The target is a bacterial cysteine methyltransferase, with the sequence: MIARELILETVMRIPEGRVATYGQVARAAGLPGRARLVGKSLRGLGAESIVPWQRVLGAGGRISIPDAQTARLQRDLLQDEGVRFSGKRVLLAGQLWDEGLDD

The binder is a nanobody, numbered sequentially rather than by an antibody scheme, and it starts as: QVQLVESGGRLVQTGGSLRLSCAASGDTSSVRMLGWFRQAPGKEREFVAAIHGSSGSTYYADSVAGRFTISRDNAKNTVALQMNSLKPEDTAIYYCAAYVRVGGLYIWPYWGQGTQVTVSS

Modelled complex:
């Protein structure tokens, strides 16, 4: 599906140490308003994938993956990159990817 | 460069237990996780389990959850896979692998030679 390919290619462009929201990825992929499709496109990716799915977050920096094991993996991988957390949330200030931001 | 050497694979009966070990050597400073994959005849290699180096968190494929336990001995720089309640479907070559961050990507570039596990009825 071409939309999924656009989304995965967009996620591949998020730099190490930066994060993006699902809505931000959708906008950067040319699919504004399609945040749910971003989540669907990344579903099932894990340690086996070269796509940096761990860099994509819910609103407010929330790790929103329902599978607890995968959510722990996301946190571990982001911490390995030096991404800062406040409690359960990623601090977006200073760590947000600079593409796909709303106007 | 990371070298990985597996040991402990053998023939066991259905319902039995087996412990695999993997020794890591070389420049392990970039290694973020150690883990196990397996490949059965005629099938693609599949993830089995991993342990994260700094957090100690463990991750398991659904097919082995509750039956297999991964652990790490930092003093010996080894990782182990305790396999209980073995089934014929667990028959495979088991590979130890190291997970690193390279060029902004997370990949598994280092693999052992594999150790054969055969589970008979």
């Amino acid at each position: 599906m071409i939309a999924r390919e656009l989304i995965l290619e967009t996620v591949m462009r998020i730099p190490e140490g930066r994060v993006a929201t699902y809505g931000q990825v959708a906008r950067a992929a040319g699919l504004p308003g399609r945040a749910r499709l971003v989540g669907k496109s990344l579903r099932g990716l894990g340690a086996e994938s070269i796509v940096p799915w761990q860099r994509v977050l819910g609103a407010g920096g929330r790790i929103s993956i329902p599978d607890a094991q995968t959510a722990r993996l996301q946190r571990d991988l982001l911490q390995d990159e030096g991404v800062r957390f406040s409690g359960k949330r990623v601090l977006l200030a200073g760590q947000l990817w600079d593409e796909g931001l709303d106007d | 460069q990371v070298q990985l050497v597996e040991s402990g694979g053998r023939l066991v009966q259905t319902g039995g237990s087996l412990r695999l070990s993997c020794a890591a050597s070389g420049d392990t400073s970039s290694v973020r996780m150690l883990g196990w994959f397996r490949q059965a005849p005629g099938k693609e290699r599949e993830f089995v389990a991993a342990i994260h180096g700094s957090s100690g968190s463990t991750y398991y494929a659904d097919s082995v959850a509750g039956r297999f336990t991964i652990s790490r001995d930092n003093a010996k720089n080894t990782v182990a896979l305790q396999m209980n309640s073995l089934k014929p479907e667990d028959t495979a070559i088991y590979y130890c692998a190291a997970y690193v961050r390279v060029g902004g990507l997370y990949i598994w570039p280092y693999w052992g030679q594999g150790t054969q596990v055969t589970v008979s009825s």

The site combines helices with neighbouring loops. The binder's CDR2 faces the target's Gln69, Arg72, Leu73, Asp76 and Asp80, while CDR3 reaches the target's Glu16, Ala47, Gln54, Arg55, Leu77 and Glu81. Every structure and outcome here is a prediction, with no affinity measurement behind it. Edits are always to the binder, and each design is built on, and compared with, the best design so far.

What happens with S54D, Y99I and L105F?

Result: The design ranks lower. The binder's Phe105 settles against the target's Met12, Ile50 and Pro52, more contact than leucine makes. However, Ile99 gives up tyrosine's contact with the target's Leu77, and Asp54 brings a negative charge near the target's Asp80. Those costs may outweigh the added packing.

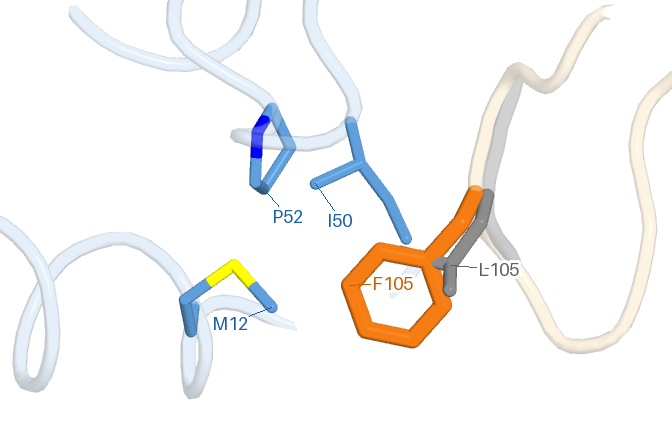
L105F beside the target's Met12, Ile50 and Pro52, with the old side chain gray, the new one orange and target residues blue. In every panel, a dashed line is a polar contact in that particular model; the discussion ignores those that don't recur across predictions.

How do R32G, Y59W and Y106E fare?

Result: They bring a large predicted loss, and the binder cannot be placed reliably. In the starting design, its Arg32 touches the target's Asp80, Tyr59 lies along the target's Gln69, Arg72 and Leu73, and Tyr106 meets the target's Leu77, Asp80 and Glu81. Glutamate beside those acids is plausibly repelled.

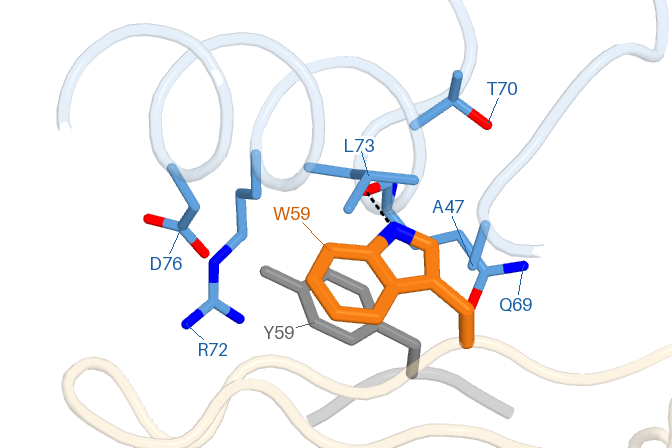
Y59W with the target's Gln69, Arg72, Leu73 and Asp76.

What about H52R, S57D and Y59H, all in CDR2?

Result: Computed binding goes down sharply, with no dependable pose. All three original residues hydrogen-bond to target acids: His52 to Asp80, and Ser57 and Tyr59 to Asp76. Aspartate at 57 would replace a hydrogen-bond donor with a like charge.

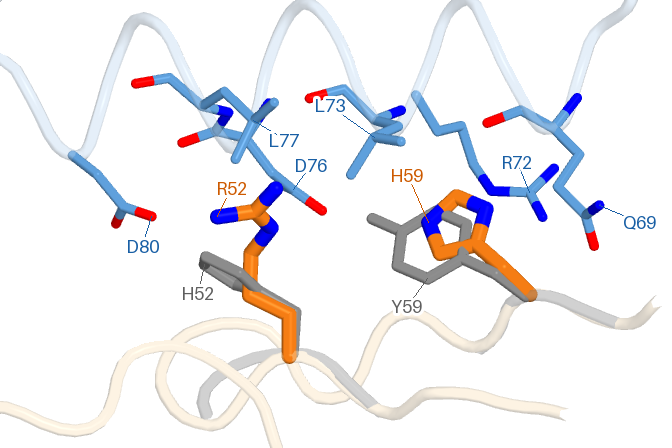
Y59H and H52R laid onto the earlier pose, near the target's Arg72, Asp76 and Asp80.

Where do S57T, Y59E and Y106R leave the design?

Result: It ranks far lower, and its placement is uncertain. Threonine keeps a hydroxyl at 57, but the other edits remove two aromatic rings that rest on the target's Leu73 and Leu77. Charged side chains may cover those leucines poorly.

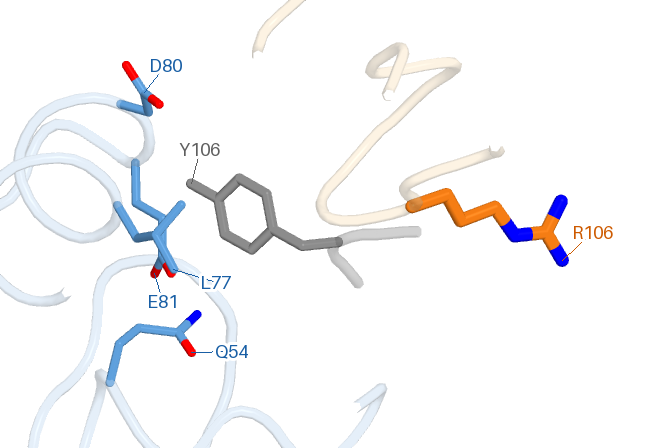
Y106R laid onto the earlier pose, near the target's Gln54, Leu77, Asp80 and Glu81.

What does R101L do alone, in CDR3?

Result: It gives a large predicted gain and is carried forward. The binder's Arg101 forms a salt bridge with the target's Glu16 and a hydrogen bond to the backbone of the target's Asp80. Leucine gives up both but still touches Glu16, and the binder's Leu105 now nestles against the target's Met12 and Pro52. Better seating of the loop seems to be worth more than the charge pair.

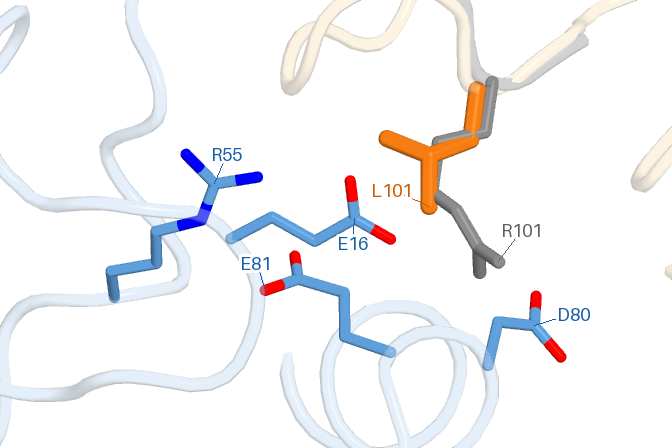
R101L among the target's Glu16, Arg55, Asp80 and Glu81.

What follows from Y99F, L101S and G104D?

Result: The combination is predicted to be strongly deleterious. The binder's Ser101 loses hold of the target's Glu16, while Asp104 bonds to that residue's backbone but sits close to its negative charge. Phe99 loses the target's Ala47, and Leu105 leaves the target's Ile50 and Pro52, suggesting a displaced loop.

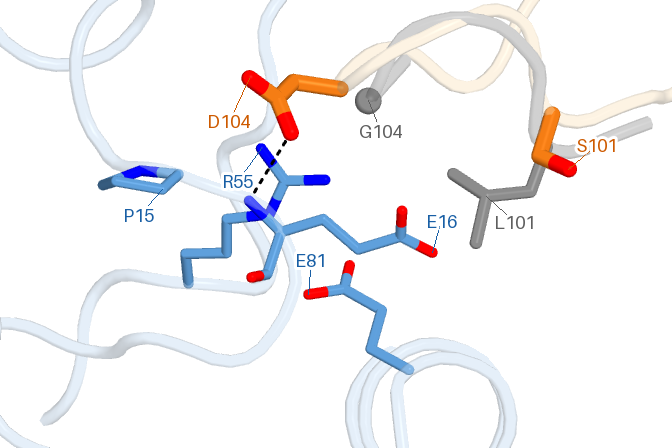
G104D and L101S near the target's Pro15, Glu16, Arg55 and Glu81.

How do V31I, S57N and Y106F compare?

Result: Computed binding goes up, and all three are kept. The binder's Asn57 preserves the hydrogen bond to the target's Asp76, while Tyr59 adds bonds to the backbone of the target's Arg72 and Leu73. Phe106 loses tyrosine's bond to the backbone of the target's Leu77 but stays against that residue, so the hydroxyl appears dispensable. Position 31 makes no lasting contact either way, and no edit can take sole credit.

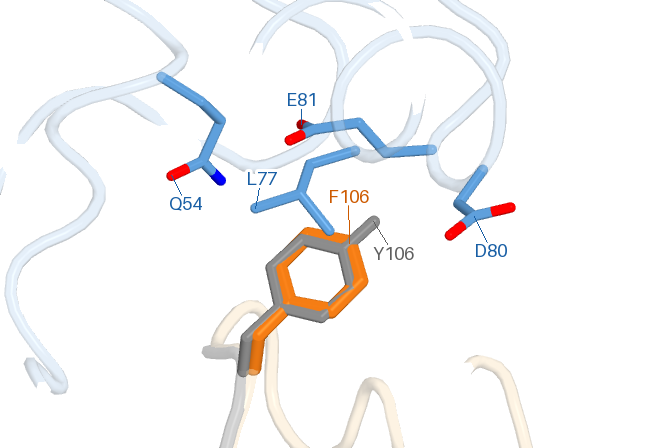
Y106F against the target's Gln54, Leu77, Asp80 and Glu81.

What do R32L, L101G and F106Y produce?

Result: A large predicted loss. The binder's Leu32 still touches the target's Asp80, but Gly101 has no side chain to meet the target's Glu16 and Glu81. Tyr106 moves to those glutamates and away from the target's Leu77, and Gly104 loses its backbone bond to the target's Arg55. Emptying position 101 may let the loop rearrange.

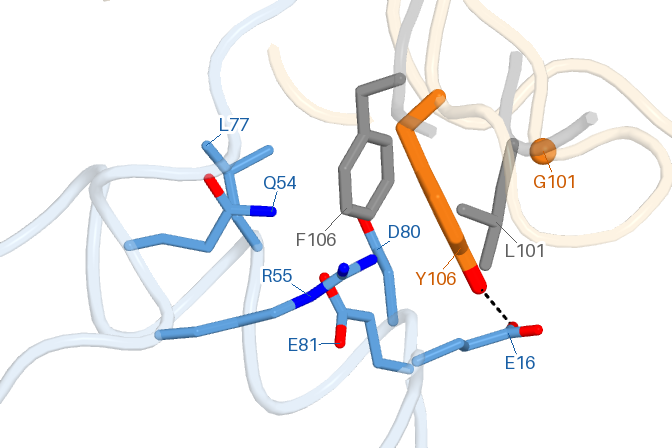
F106Y and L101G near the target's Glu16, Gln54, Leu77 and Glu81.

And the hydrophobic swaps Y99F, L101I and I107F?

Result: This design ranks far lower. The binder's Ile101 touches the target's Asp80 instead of Glu16 and Glu81. Phe99 loses the target's Ala47, Phe107 loses the target's Ile50, and Leu105 lifts off the target's Met12 and Pro52. Shape seems to matter here as well as hydrophobicity.

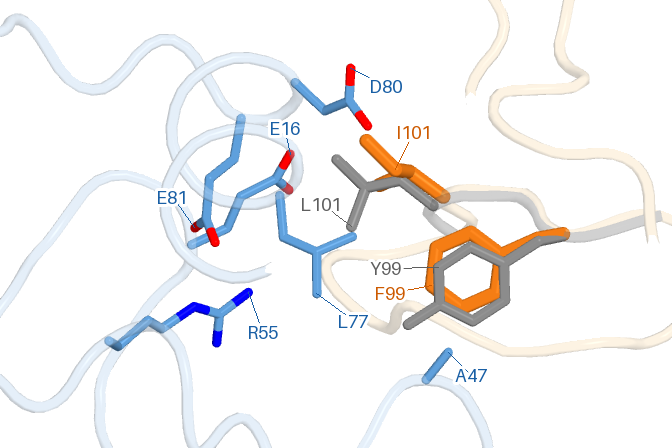
L101I and Y99F with the target's Glu16, Ala47, Leu77, Asp80 and Glu81.

What comes of T58K, Y59R and Y99F?

Result: Computed binding drops steeply, and no trustworthy pose emerges. The binder's Thr58 only brushes the target, whereas Tyr59 both covers the target's Leu73 and hydrogen-bonds to its Asp76. Arginine could pair with that acid but probably cannot reproduce the ring's fit.

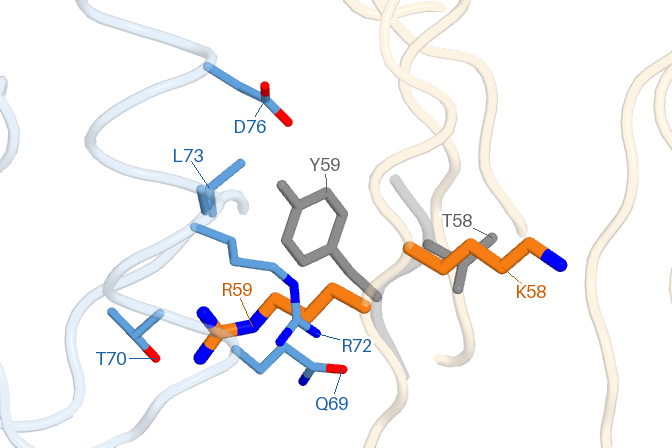
Y59R and T58K laid onto the earlier pose, near the target's Gln69, Arg72, Leu73 and Asp76.

How does Y59R fare with G104R and F106T?

Result: The set is predicted to be highly deleterious, leaving the binding geometry unresolved. The binder loses its rings at 59 and 106. It also gains a long cation at 104, where glycine's backbone bonds to the target's Arg55, so crowding or repulsion may contribute.

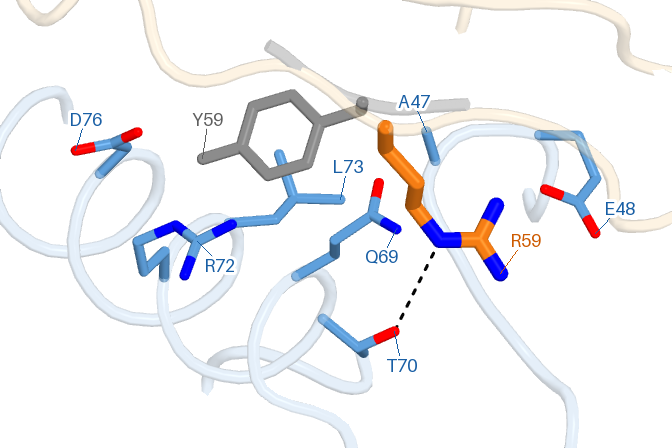
Y59R with the target's Gln69, Arg72, Leu73 and Asp76.

What does I107T do by itself?

Result: It is predicted to be neutral and is not kept. The binder's Ile107 leans on the target's Ile50, while the smaller, polar threonine makes no stable contact. That hydrophobic pairing apparently contributes little.

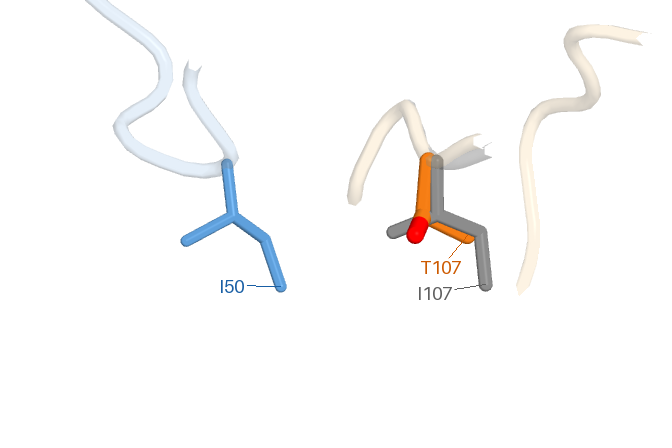
I107T beside the target's Ile50.

What about H52R, Y99F and G104K?

Result: The design ranks far lower and cannot be docked with confidence. The binder's His52 fits against the target's Asp76 and Asp80, where arginine may be too long despite its complementary charge. Lys104 would also put a positive charge near the target's Arg55.

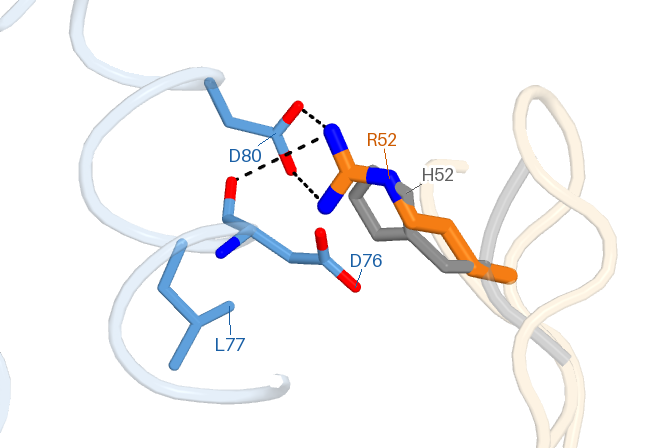
H52R near the target's Asp76, Leu77 and Asp80.

What happens when L101R restores the original residue?

Result: Computed binding goes down a long way. The salt bridge to the target's Glu16 returns, but the binder's Leu105 leaves the target's Met12 and Pro52, and Tyr99 leaves the target's Ala47. This mirrors R101L and supports the inference that arginine here compromises neighbouring packing.

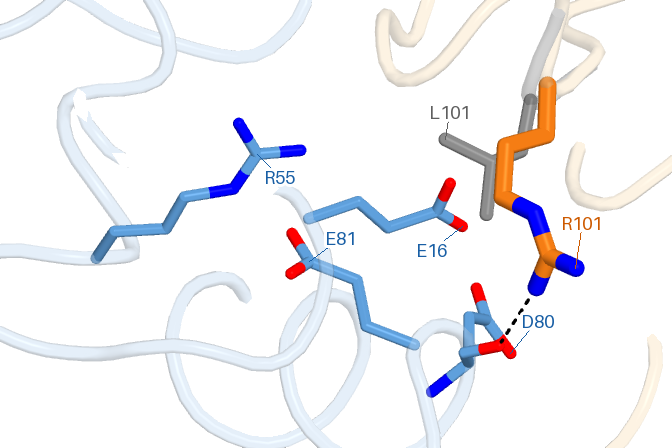
L101R among the target's Glu16, Arg55, Asp80 and Glu81.

What is the effect of Y99R?

Result: Predicted binding is about unchanged, and the edit is not kept. The binder's Arg99 trades tyrosine's packing against the target's Ala47 and Leu77 for hydrogen bonds to the backbone of the target's Ala47 and Ser49. The exchange appears even, so this position does not need a ring.

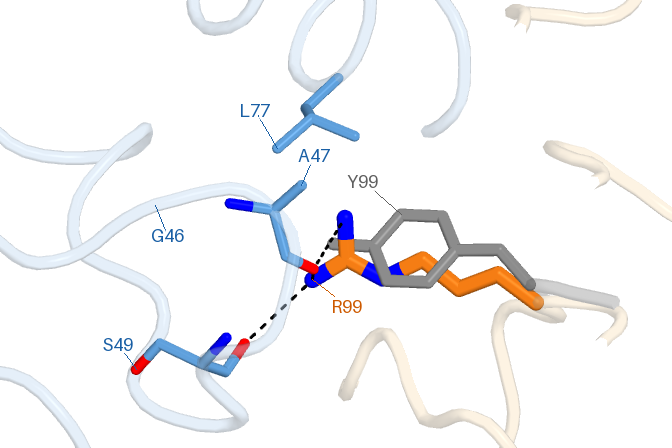
Y99R near the target's Ala47, Ser49 and Leu77.

Where do S54D, N57G and Y59R lead?

Result: They lead to a large predicted loss, without a reliable pose. The binder's Asn57 and Tyr59, both hydrogen-bond partners of the target's Asp76, are replaced, and Asp54 adds an acid where serine grazes the target's Asp80. Any of these could unsettle CDR2.

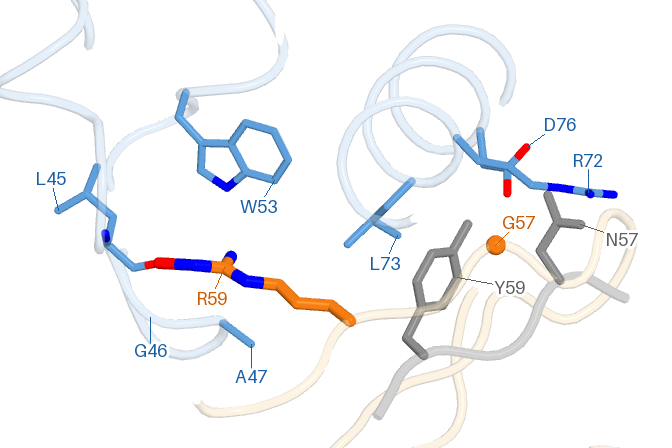
Y59R and N57G with the target's Arg72, Leu73 and Asp76.

How do R32H, H52Y and F106H perform?

Result: Together they are predicted to be strongly deleterious. The binder's His32 and Tyr52 hydrogen-bond to the target's Asp80, and His106 to the target's Glu81. Yet His106 loses the target's Gln54, Leu105 loses the target's Met12, and Tyr59 loses its bond to the backbone of the target's Arg72. The new polar contacts seem not to repay the disturbed fit.

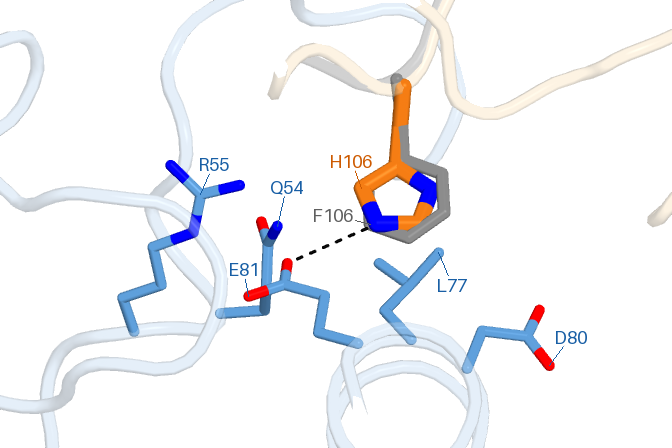
F106H near the target's Gln54, Leu77, Asp80 and Glu81.

What do G53S, Y99L and V102L bring?

Result: The design ranks higher, and the edits are kept. The binder's positions 53 and 102 make no lasting target contact before or after, and Leu99 only skims the target's Ala47 and Leu77, where tyrosine packs. Elsewhere, the binder's Phe37 gains the target's Glu48, and Phe106 gains the target's Glu81. The edited residues' own contacts do not explain the predicted gain.

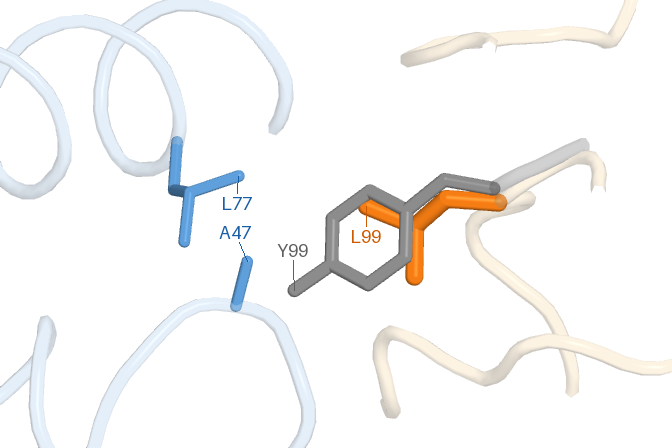
Y99L beside the target's Ala47 and Leu77.

This last design is the best overall, ranking far above the start with a confidently predicted interface. It carries V31I, G53S, S57N, Y99L, R101L, V102L and Y106F.

Its sequence is: QVQLVESGGRLVQTGGSLRLSCAASGDTSSIRMLGWFRQAPGKEREFVAAIHSSSGNTYYADSVAGRFTISRDNAKNTVALQMNSLKPEDTAIYYCAALVLLGGLFIWPYWGQGTQVTVSS

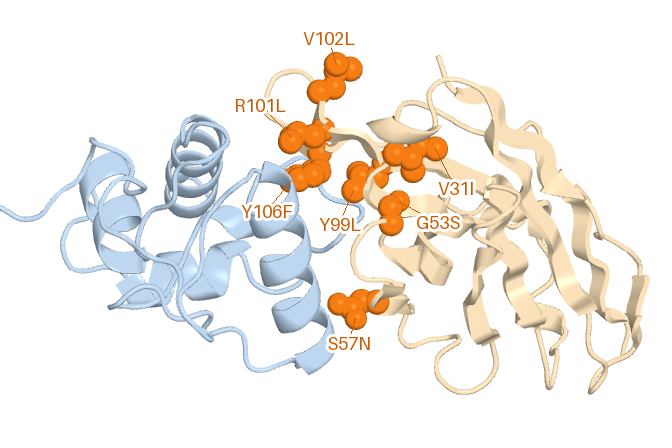
The final complex, with the target pale blue, the binder pale orange and side chains that differ from the start as orange spheres.

So what does this target want? In CDR2, the predictions favor uncharged hydrogen-bond donors facing its Asp76 and Asp80: the binder's His52, Ser55 and Asn57, with Tyr59 also covering the target's Leu73. Every design replacing Tyr59 loses a reliable pose, though always alongside other edits.

In CDR3, they favor leucine at 101, the best-isolated preference, with Leu105 against the target's Met12, Ile50 and Pro52, and Phe106 over its Leu77. Gly104 supplies a backbone bond to the target's Arg55. The binder's positions 99 and 107 tolerate some change.

The predictions argue against arginine at 101, despite its salt bridge. Less certainly, since these edits come in groups, they disfavor arginine at 52, acids at 54 or 57, and charges at 104 or 106. Although the site is acidic, the predictions favor close packing and well-placed hydrogen bonds over added positive charge.